The patch of target that the binder covers is mostly helix, with loops at its edges. Greasy spots sit beside charged and polar ones, so different parts of the binder face different chemistry. The target is an effector-associated domain-containing protein from Saprospirales, and the sequence shown may be one domain of it. The binder is an 84-residue minibinder. A structure prediction model supplies every structure and outcome here; no assay has measured any of them.

Target sequence: MHLFSAIRDLIERNQIDAALQSMRTLLDNSPLLQEAIHQSARWKDIQSQIRRGAVGHEDANVTKNQIRDGLLGLQEIEEQEQQPAIPGGNREDGCDVSDCGEDL
Starting binder sequence: SPLYSEEQLWPMIEINAQKYVLNAIKNGLSLDEAFEIFLNSIEKKKKEPLDEDDSEYYRQKFSFIKENREKVKKMFEKVKKELQ

Co-folded model of the target and the binder:
């Protein structure tokens, strides 16, 4: 099961406000909450700058992507913290199936 | 008009269900206890919001959950089945 995968779904649907709010709720009582608040502030600021015409399109897209990446990183950290550690030593990110797992 | 649509709120609540149900499994709590802890957390956030957006959100969220209580409880049940 992919914990908190709905955050990724919200991001993919460009529902960044909802994703940020969900992350702040998810991280309640976590030391990571301040980072989520920071990303929320960045999102509000970039939206304000866009509305005022104070930022170019390319620079705005860079900031938006940084915020998306920050959200995905927070989601990944929290997902791993809520799952038991995987026992075992040596492992790769790949699976037993070849890297062309699309055969299935 | 509401801050978030129903279509947005359901995935946001699913994230919460995963958090609170997982905590309940870890601590040997019932689903009813998990749901009540969830509701109490939302009520606390209504009282002590982080900012104005947080305030409006938790008012909307609390009202929505009260109106959809049984559906949210079913979501907690679904999440527990998936986590086990």

In the starting design, the binder's helix 1 lies along the target's helices: P11 packs on the target's L10, M12 on A18 and Q21, and I15 on A6, I7 and L26. Just before that helix, the binder's Y4 packs on the target's D17, A18 and Q21. Helix 3 adds charge, with the binder's D53 facing the target's K44 and D54 facing R24. Each mutant below starts from the best design so far, and its mutations carry forward only if it is predicted to do better.

Is the M12->L + E14->R + Q18->D mutant likely to hurt the interaction with the target?
Prediction: yes, badly, so the starting design stays the best. M12 packs on the target's A18 and Q21, E14 only grazes A6, and Q18 hydrogen-bonds to the backbone of F4. The model finds no clear pose for the mutant, so no new contacts can be read. Three mutations change together, and the blame can't be divided yet.

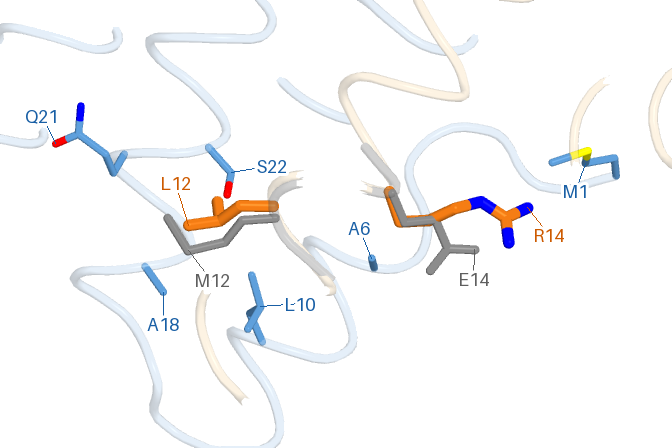
M12->L and E14->R, old side chains gray and new ones orange, near the target's A6, L10, A18 and Q21 in blue. The close-ups each come from a single predicted structure, whose polar contacts are dashed; the discussion ignores those that don't recur across predictions.

How does the Q8->E + L22->M + Y57->L mutant bind the target, compared with the best design so far?
Prediction: far more weakly, so nothing is kept. E8 trades a hydrogen bond to the target's Q15 for packing on Q15 and A18. M22 still packs on Q82 and adds L3 and F4, while L57 still packs on Q21. Elsewhere, the binder's Y4 and M12 lose their packing on Q21, and D51 loses its salt bridge with R24. Those losses fit the result, but no single mutation can be blamed.

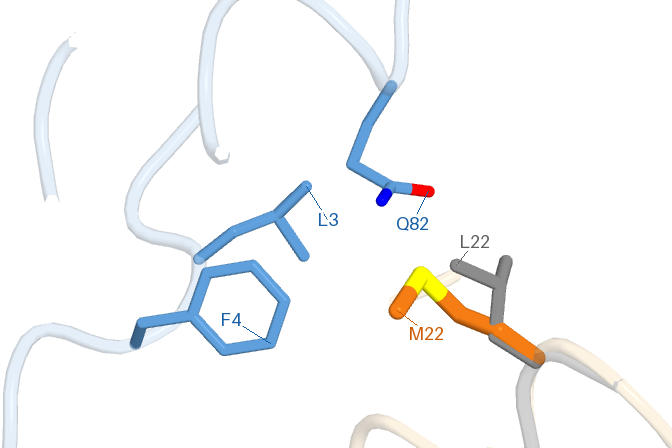
L22->M beside the target's L3, F4 and Q82.

Is M12->I + E14->Q harmful or helpful?
Prediction: harmful, by a wide margin, and the starting design stands. M12 had packed on the target's A18 and Q21, with E14 just brushing A6. The mutant has no pose clear enough to show what replaces them. I12 is still greasy and Q14 loses a negative charge, but the pair hides which matters.

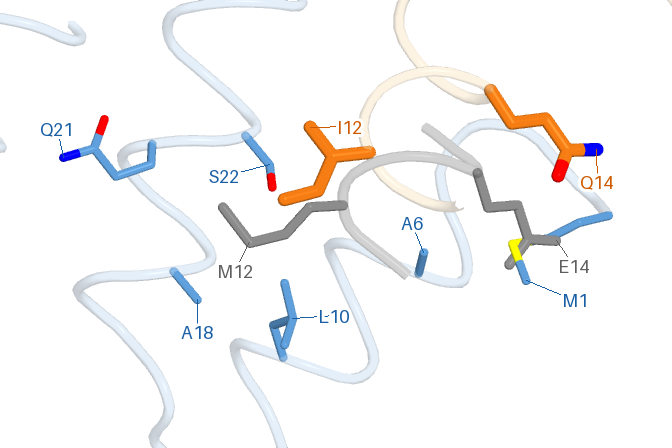
M12->I and E14->Q near the target's A6, L10, A18 and Q21.

Does E14->R, made alone, hurt the interaction?
Prediction: yes, severely, and it is not kept. E14 has only a glancing contact with the target's A6, yet changing it leaves the model without a settled pose. A likely reason is that R14 is bulkier and reverses the charge. Light contact does not make a position free to change.

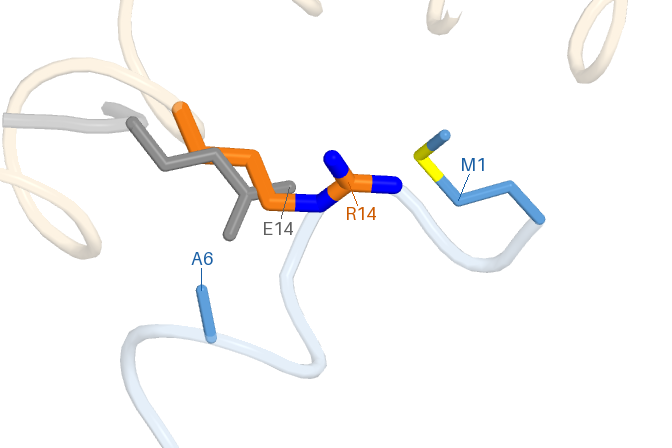
E14->R near the target's M1 and A6.

How does the Y4->E + E82->D mutant compare with the best design so far?
Prediction: it binds far more weakly, and the best design is unchanged. Y4 packs on the target's D17, A18 and Q21 and hydrogen-bonds to the backbone of D17; E82 hardly meets M1. No reliable pose emerges for the mutant. E4 gives up an aromatic ring and puts a negative charge near the acidic D17, a plausible problem, though E82->D came along too.

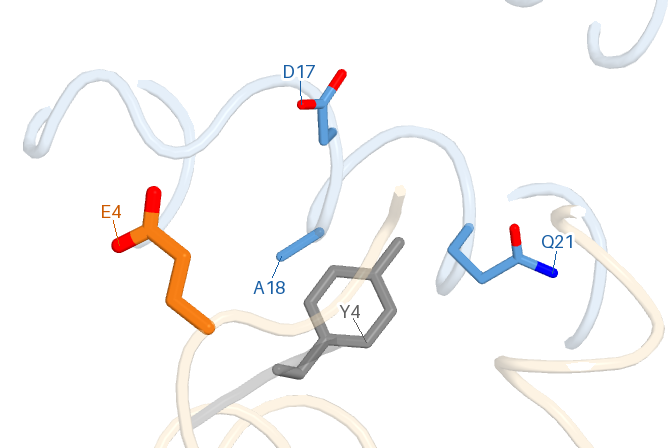
Y4->E near the target's D17, A18 and Q21.

Is I15->L harmful or helpful?
Prediction: harmful, and strongly so; I15 stays. It packs on the target's A6, I7 and L26, and with L15 the model commits to no pose. The two side chains match in size and greasiness, so the difference in their branching is the likeliest cause.

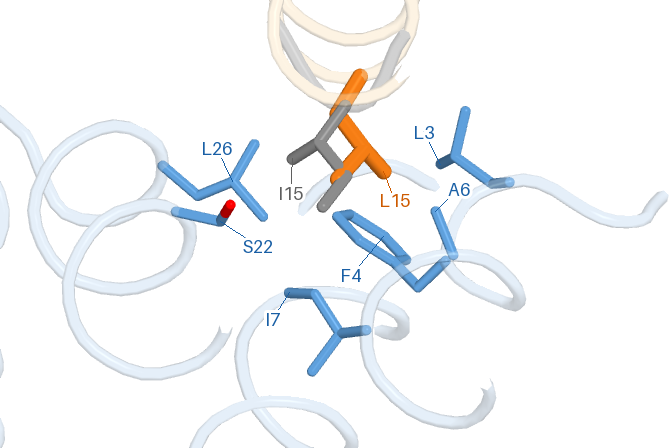
I15->L near the target's A6, I7, S22 and L26.

Is I15->F + L22->Q + Y57->L likely to hurt the interaction?
Prediction: yes, by a large margin, so none of the three is kept. I15 packs on the target's A6, I7 and L26, L22 on Q82, and Y57 on Q21. The mutant's pose is too uncertain to show new contacts. F15 may be too bulky and Q22 is less greasy, but the mutations are not separated.

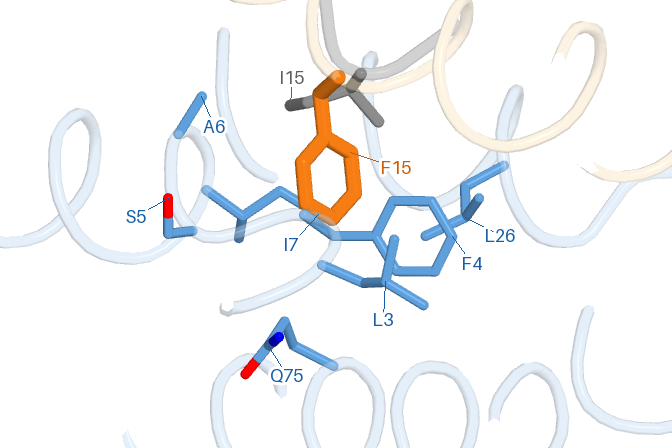
I15->F near the target's A6, I7 and L26.

How does the I15->V mutant bind, compared with the best design so far?
Prediction: about equally well, so the best design stays as it was. V15 keeps its packing on the target's A6 and I7 and swaps L26 for S22. Elsewhere, the binder's K45 no longer packs on D28. V is slightly smaller than I but just as greasy, which probably explains why the change is tolerated.

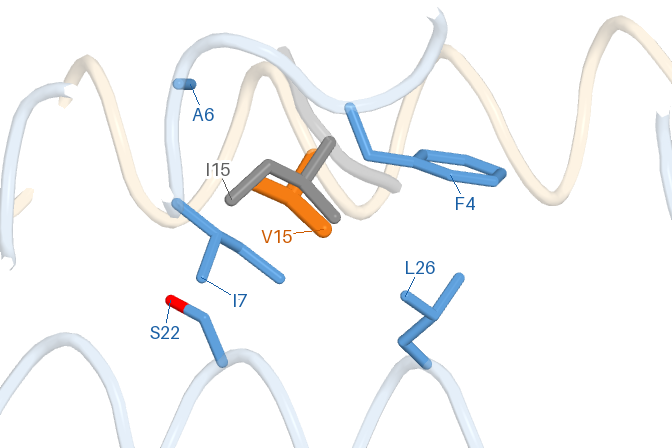
I15->V near the target's A6, I7, S22 and L26.

Is Y4->P harmful or helpful?
Prediction: harmful, again by a wide margin, and Y4 remains. Y4 packs on the target's D17, A18 and Q21 and hydrogen-bonds to the D17 backbone. P4 leaves no dependable pose to inspect. P has neither the aromatic ring nor the hydroxyl, and losing them is the likely cost.

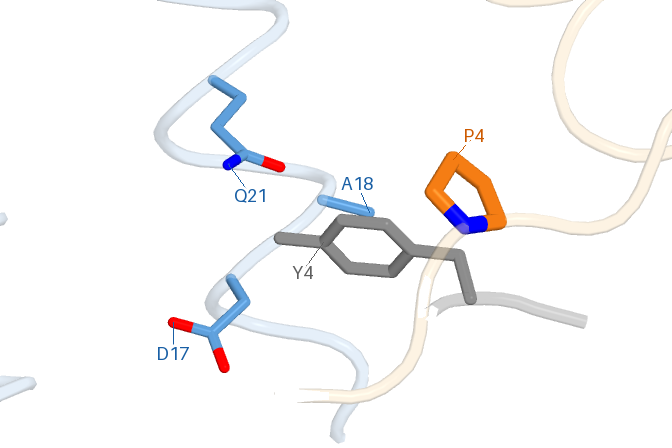
Y4->P near the target's D17, A18 and Q21.

Does Q8->E, made alone, hurt the interaction?
Prediction: no, it should help, and E8 is carried forward in a new best design. Q8's hydrogen bond to the target's Q15 gives way to packing on Q15 and A18. The contacts alone don't make the gain obvious; the new negative charge may suit this spot, near the target's basic R13.

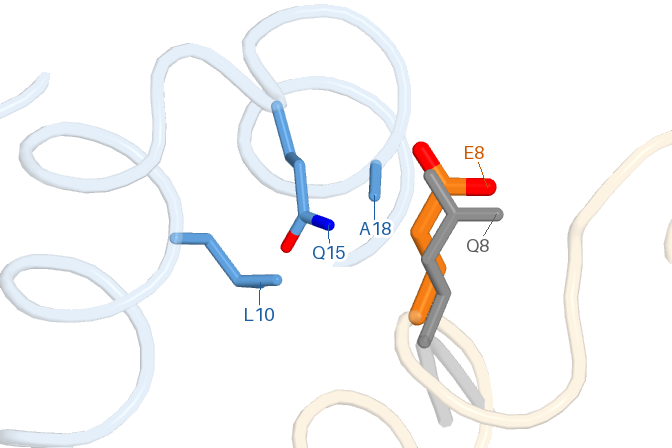
Q8->E near the target's L10, Q15 and A18.

How does the Q18->E mutant compare with the best design so far, which now has E8?
Prediction: it binds more weakly, so Q18 stays. The listed contacts do not explain this: Q18 and E18 both pack on the target's F4 and hydrogen-bond to its backbone. What changes is charge, and a negative one may simply be unwelcome here.

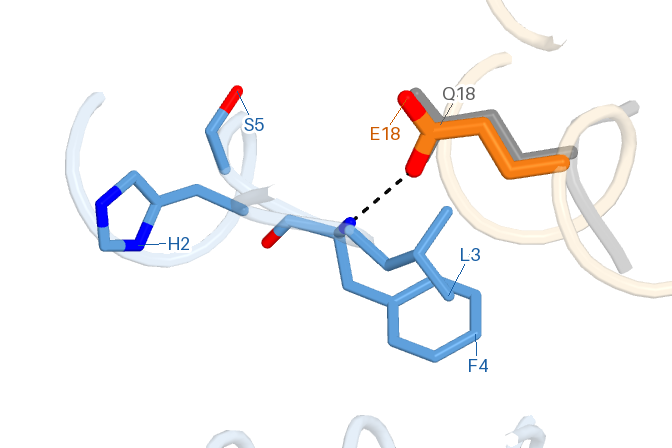
Q18->E near the target's H2, L3, F4 and S5.

Is Y4->F + K61->Q harmful or helpful?
Prediction: helpful, and both mutations are carried forward. In the E8 design, Y4 packs on the target's D17, A18 and Q21 but no longer shows its hydrogen bond. F4 keeps all that packing, so dropping the hydroxyl probably costs little. K61 only skims T25, and Q61 has no lasting contact. The gain belongs to the pair.

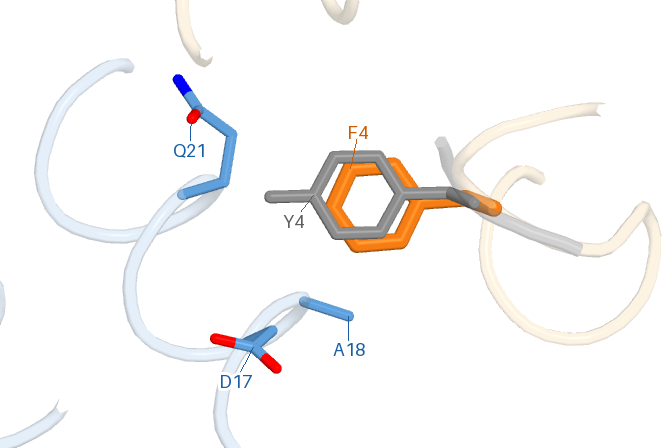
Y4->F near the target's D17, A18 and Q21.

Is N16->A + Q18->E likely to hurt the interaction?
Prediction: yes, it weakens it, and neither is kept. A16 grazes the target's T25 just as N16 did. E18 shifts from L3 and F4 to H2 and L3, with its hydrogen bond now to the backbone of L3. Nearby, the binder's E8 loses A18, P11 loses L10, and K19 loses its bond to the L26 backbone. This wider loosening fits the result, whichever mutation causes it.

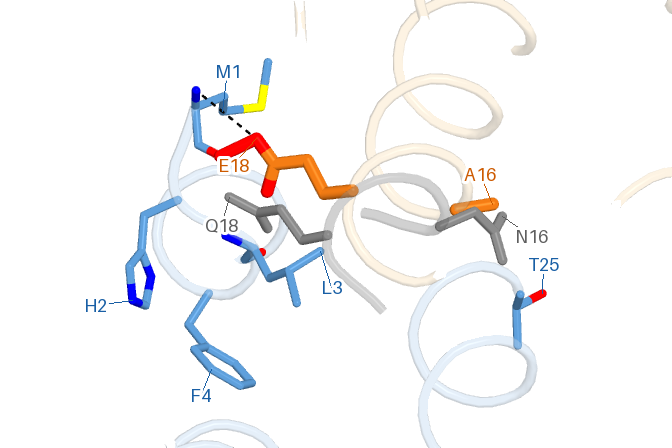
Q18->E and N16->A near the target's H2, L3, F4 and T25.

How does Q18->E bind by itself in this same best design?
Prediction: more weakly, so Q18 stays once more. E18 keeps the packing on the target's F4 and the hydrogen bond to its backbone, but loses L3. Q18->E is thus enough to do harm without N16->A, and the added charge remains the likely reason.

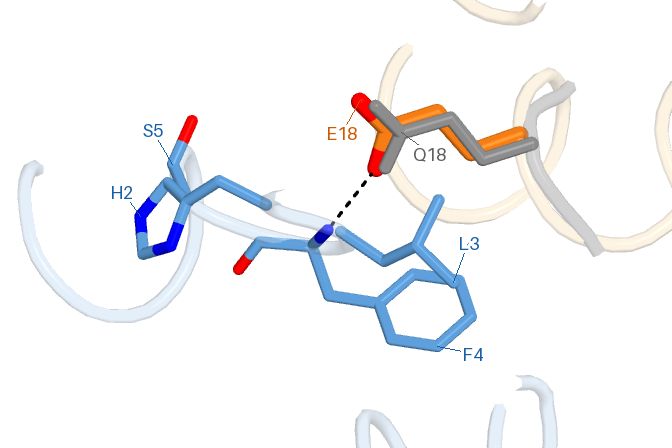
Q18->E near the target's H2, L3, F4 and S5, without N16->A.

Is E8->N + L22->M + D53->A harmful or helpful?
Prediction: harmful, by a large margin, and all three are dropped. N8 hydrogen-bonds to the target's R13 and Q15 but no longer packs on A18. M22 exchanges P84 for L3 and keeps Q82. A53 cannot form D53's salt bridge with K44, a likely part of the cost, though the mutations are not tested apart.

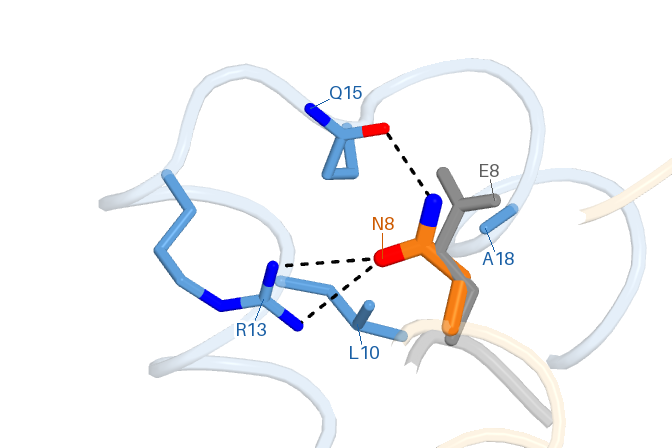
E8->N near the target's L10, R13, Q15 and A18.

Does I15->V + K26->R + L31->A hurt the interaction?
Prediction: no, it should help, and all three are carried forward. V15 keeps the target's I7 and L26 but loses A6. K26 had only a slight contact with Q82, while R26 hydrogen-bonds to both its side chain and its backbone. L31 and A31 have no lasting contact. R26's new bonds are a plausible source of the gain, but the trio is not separated.

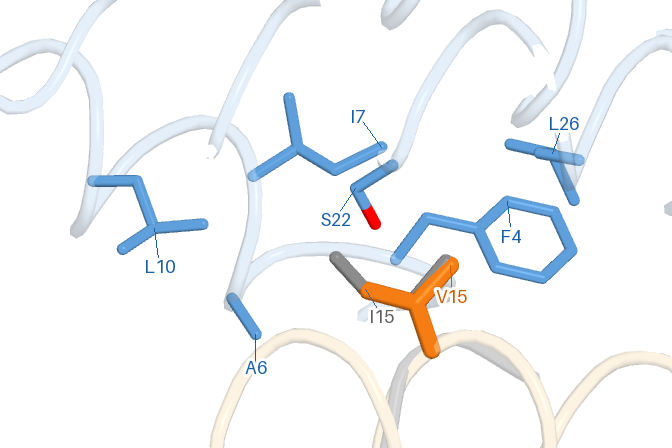
I15->V near the target's A6, I7, S22 and L26.

This is the overall best design, predicted to be far better than the start. It carries Y4->F, Q8->E, I15->V, K26->R, L31->A and K61->Q.

Final binder sequence: SPLFSEEELWPMIEVNAQKYVLNAIRNGLSADEAFEIFLNSIEKKKKEPLDEDDSEYYRQQFSFIKENREKVKKMFEKVKKELQ

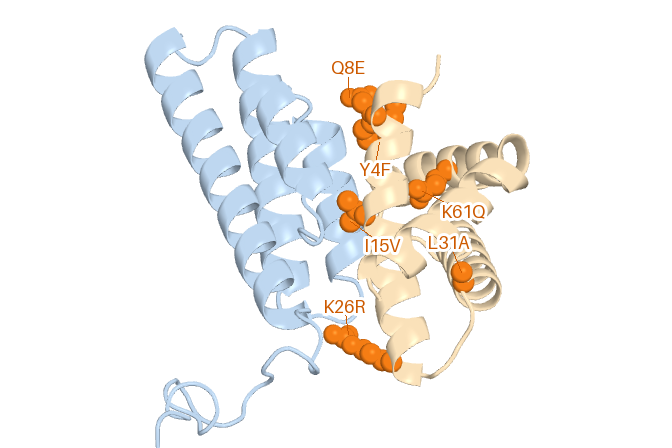
The whole final complex, target pale blue and binder pale orange, with side chains that differ from the start as orange spheres.

What does this target want from a binder? The predictions favor an aromatic side chain at binder position 4, against the target's D17, A18 and Q21; E and P there go with large losses, though E was tested only in a pair. At position 8 they favor E over Q. At 15, facing I7 and L26, they favor I or V, and they disfavor L. F failed there only in company.

Position 18 favors a neutral Q that reaches the backbone of the target's F4; E is worse each time, and D appears only in a failed trio. Keep E at 14 and avoid R, however slight the contact looks. R at 26 is promising for its bonds to Q82, but unproven alone. Acids at 51, 53 and 54 suit the target's basic R24 and K44, and losing D53 is a risk not yet isolated. Greasy M12 and L22, and aromatic Y57, are best left alone for now: every mutant that changes them is predicted to be far worse, but always with other mutations alongside.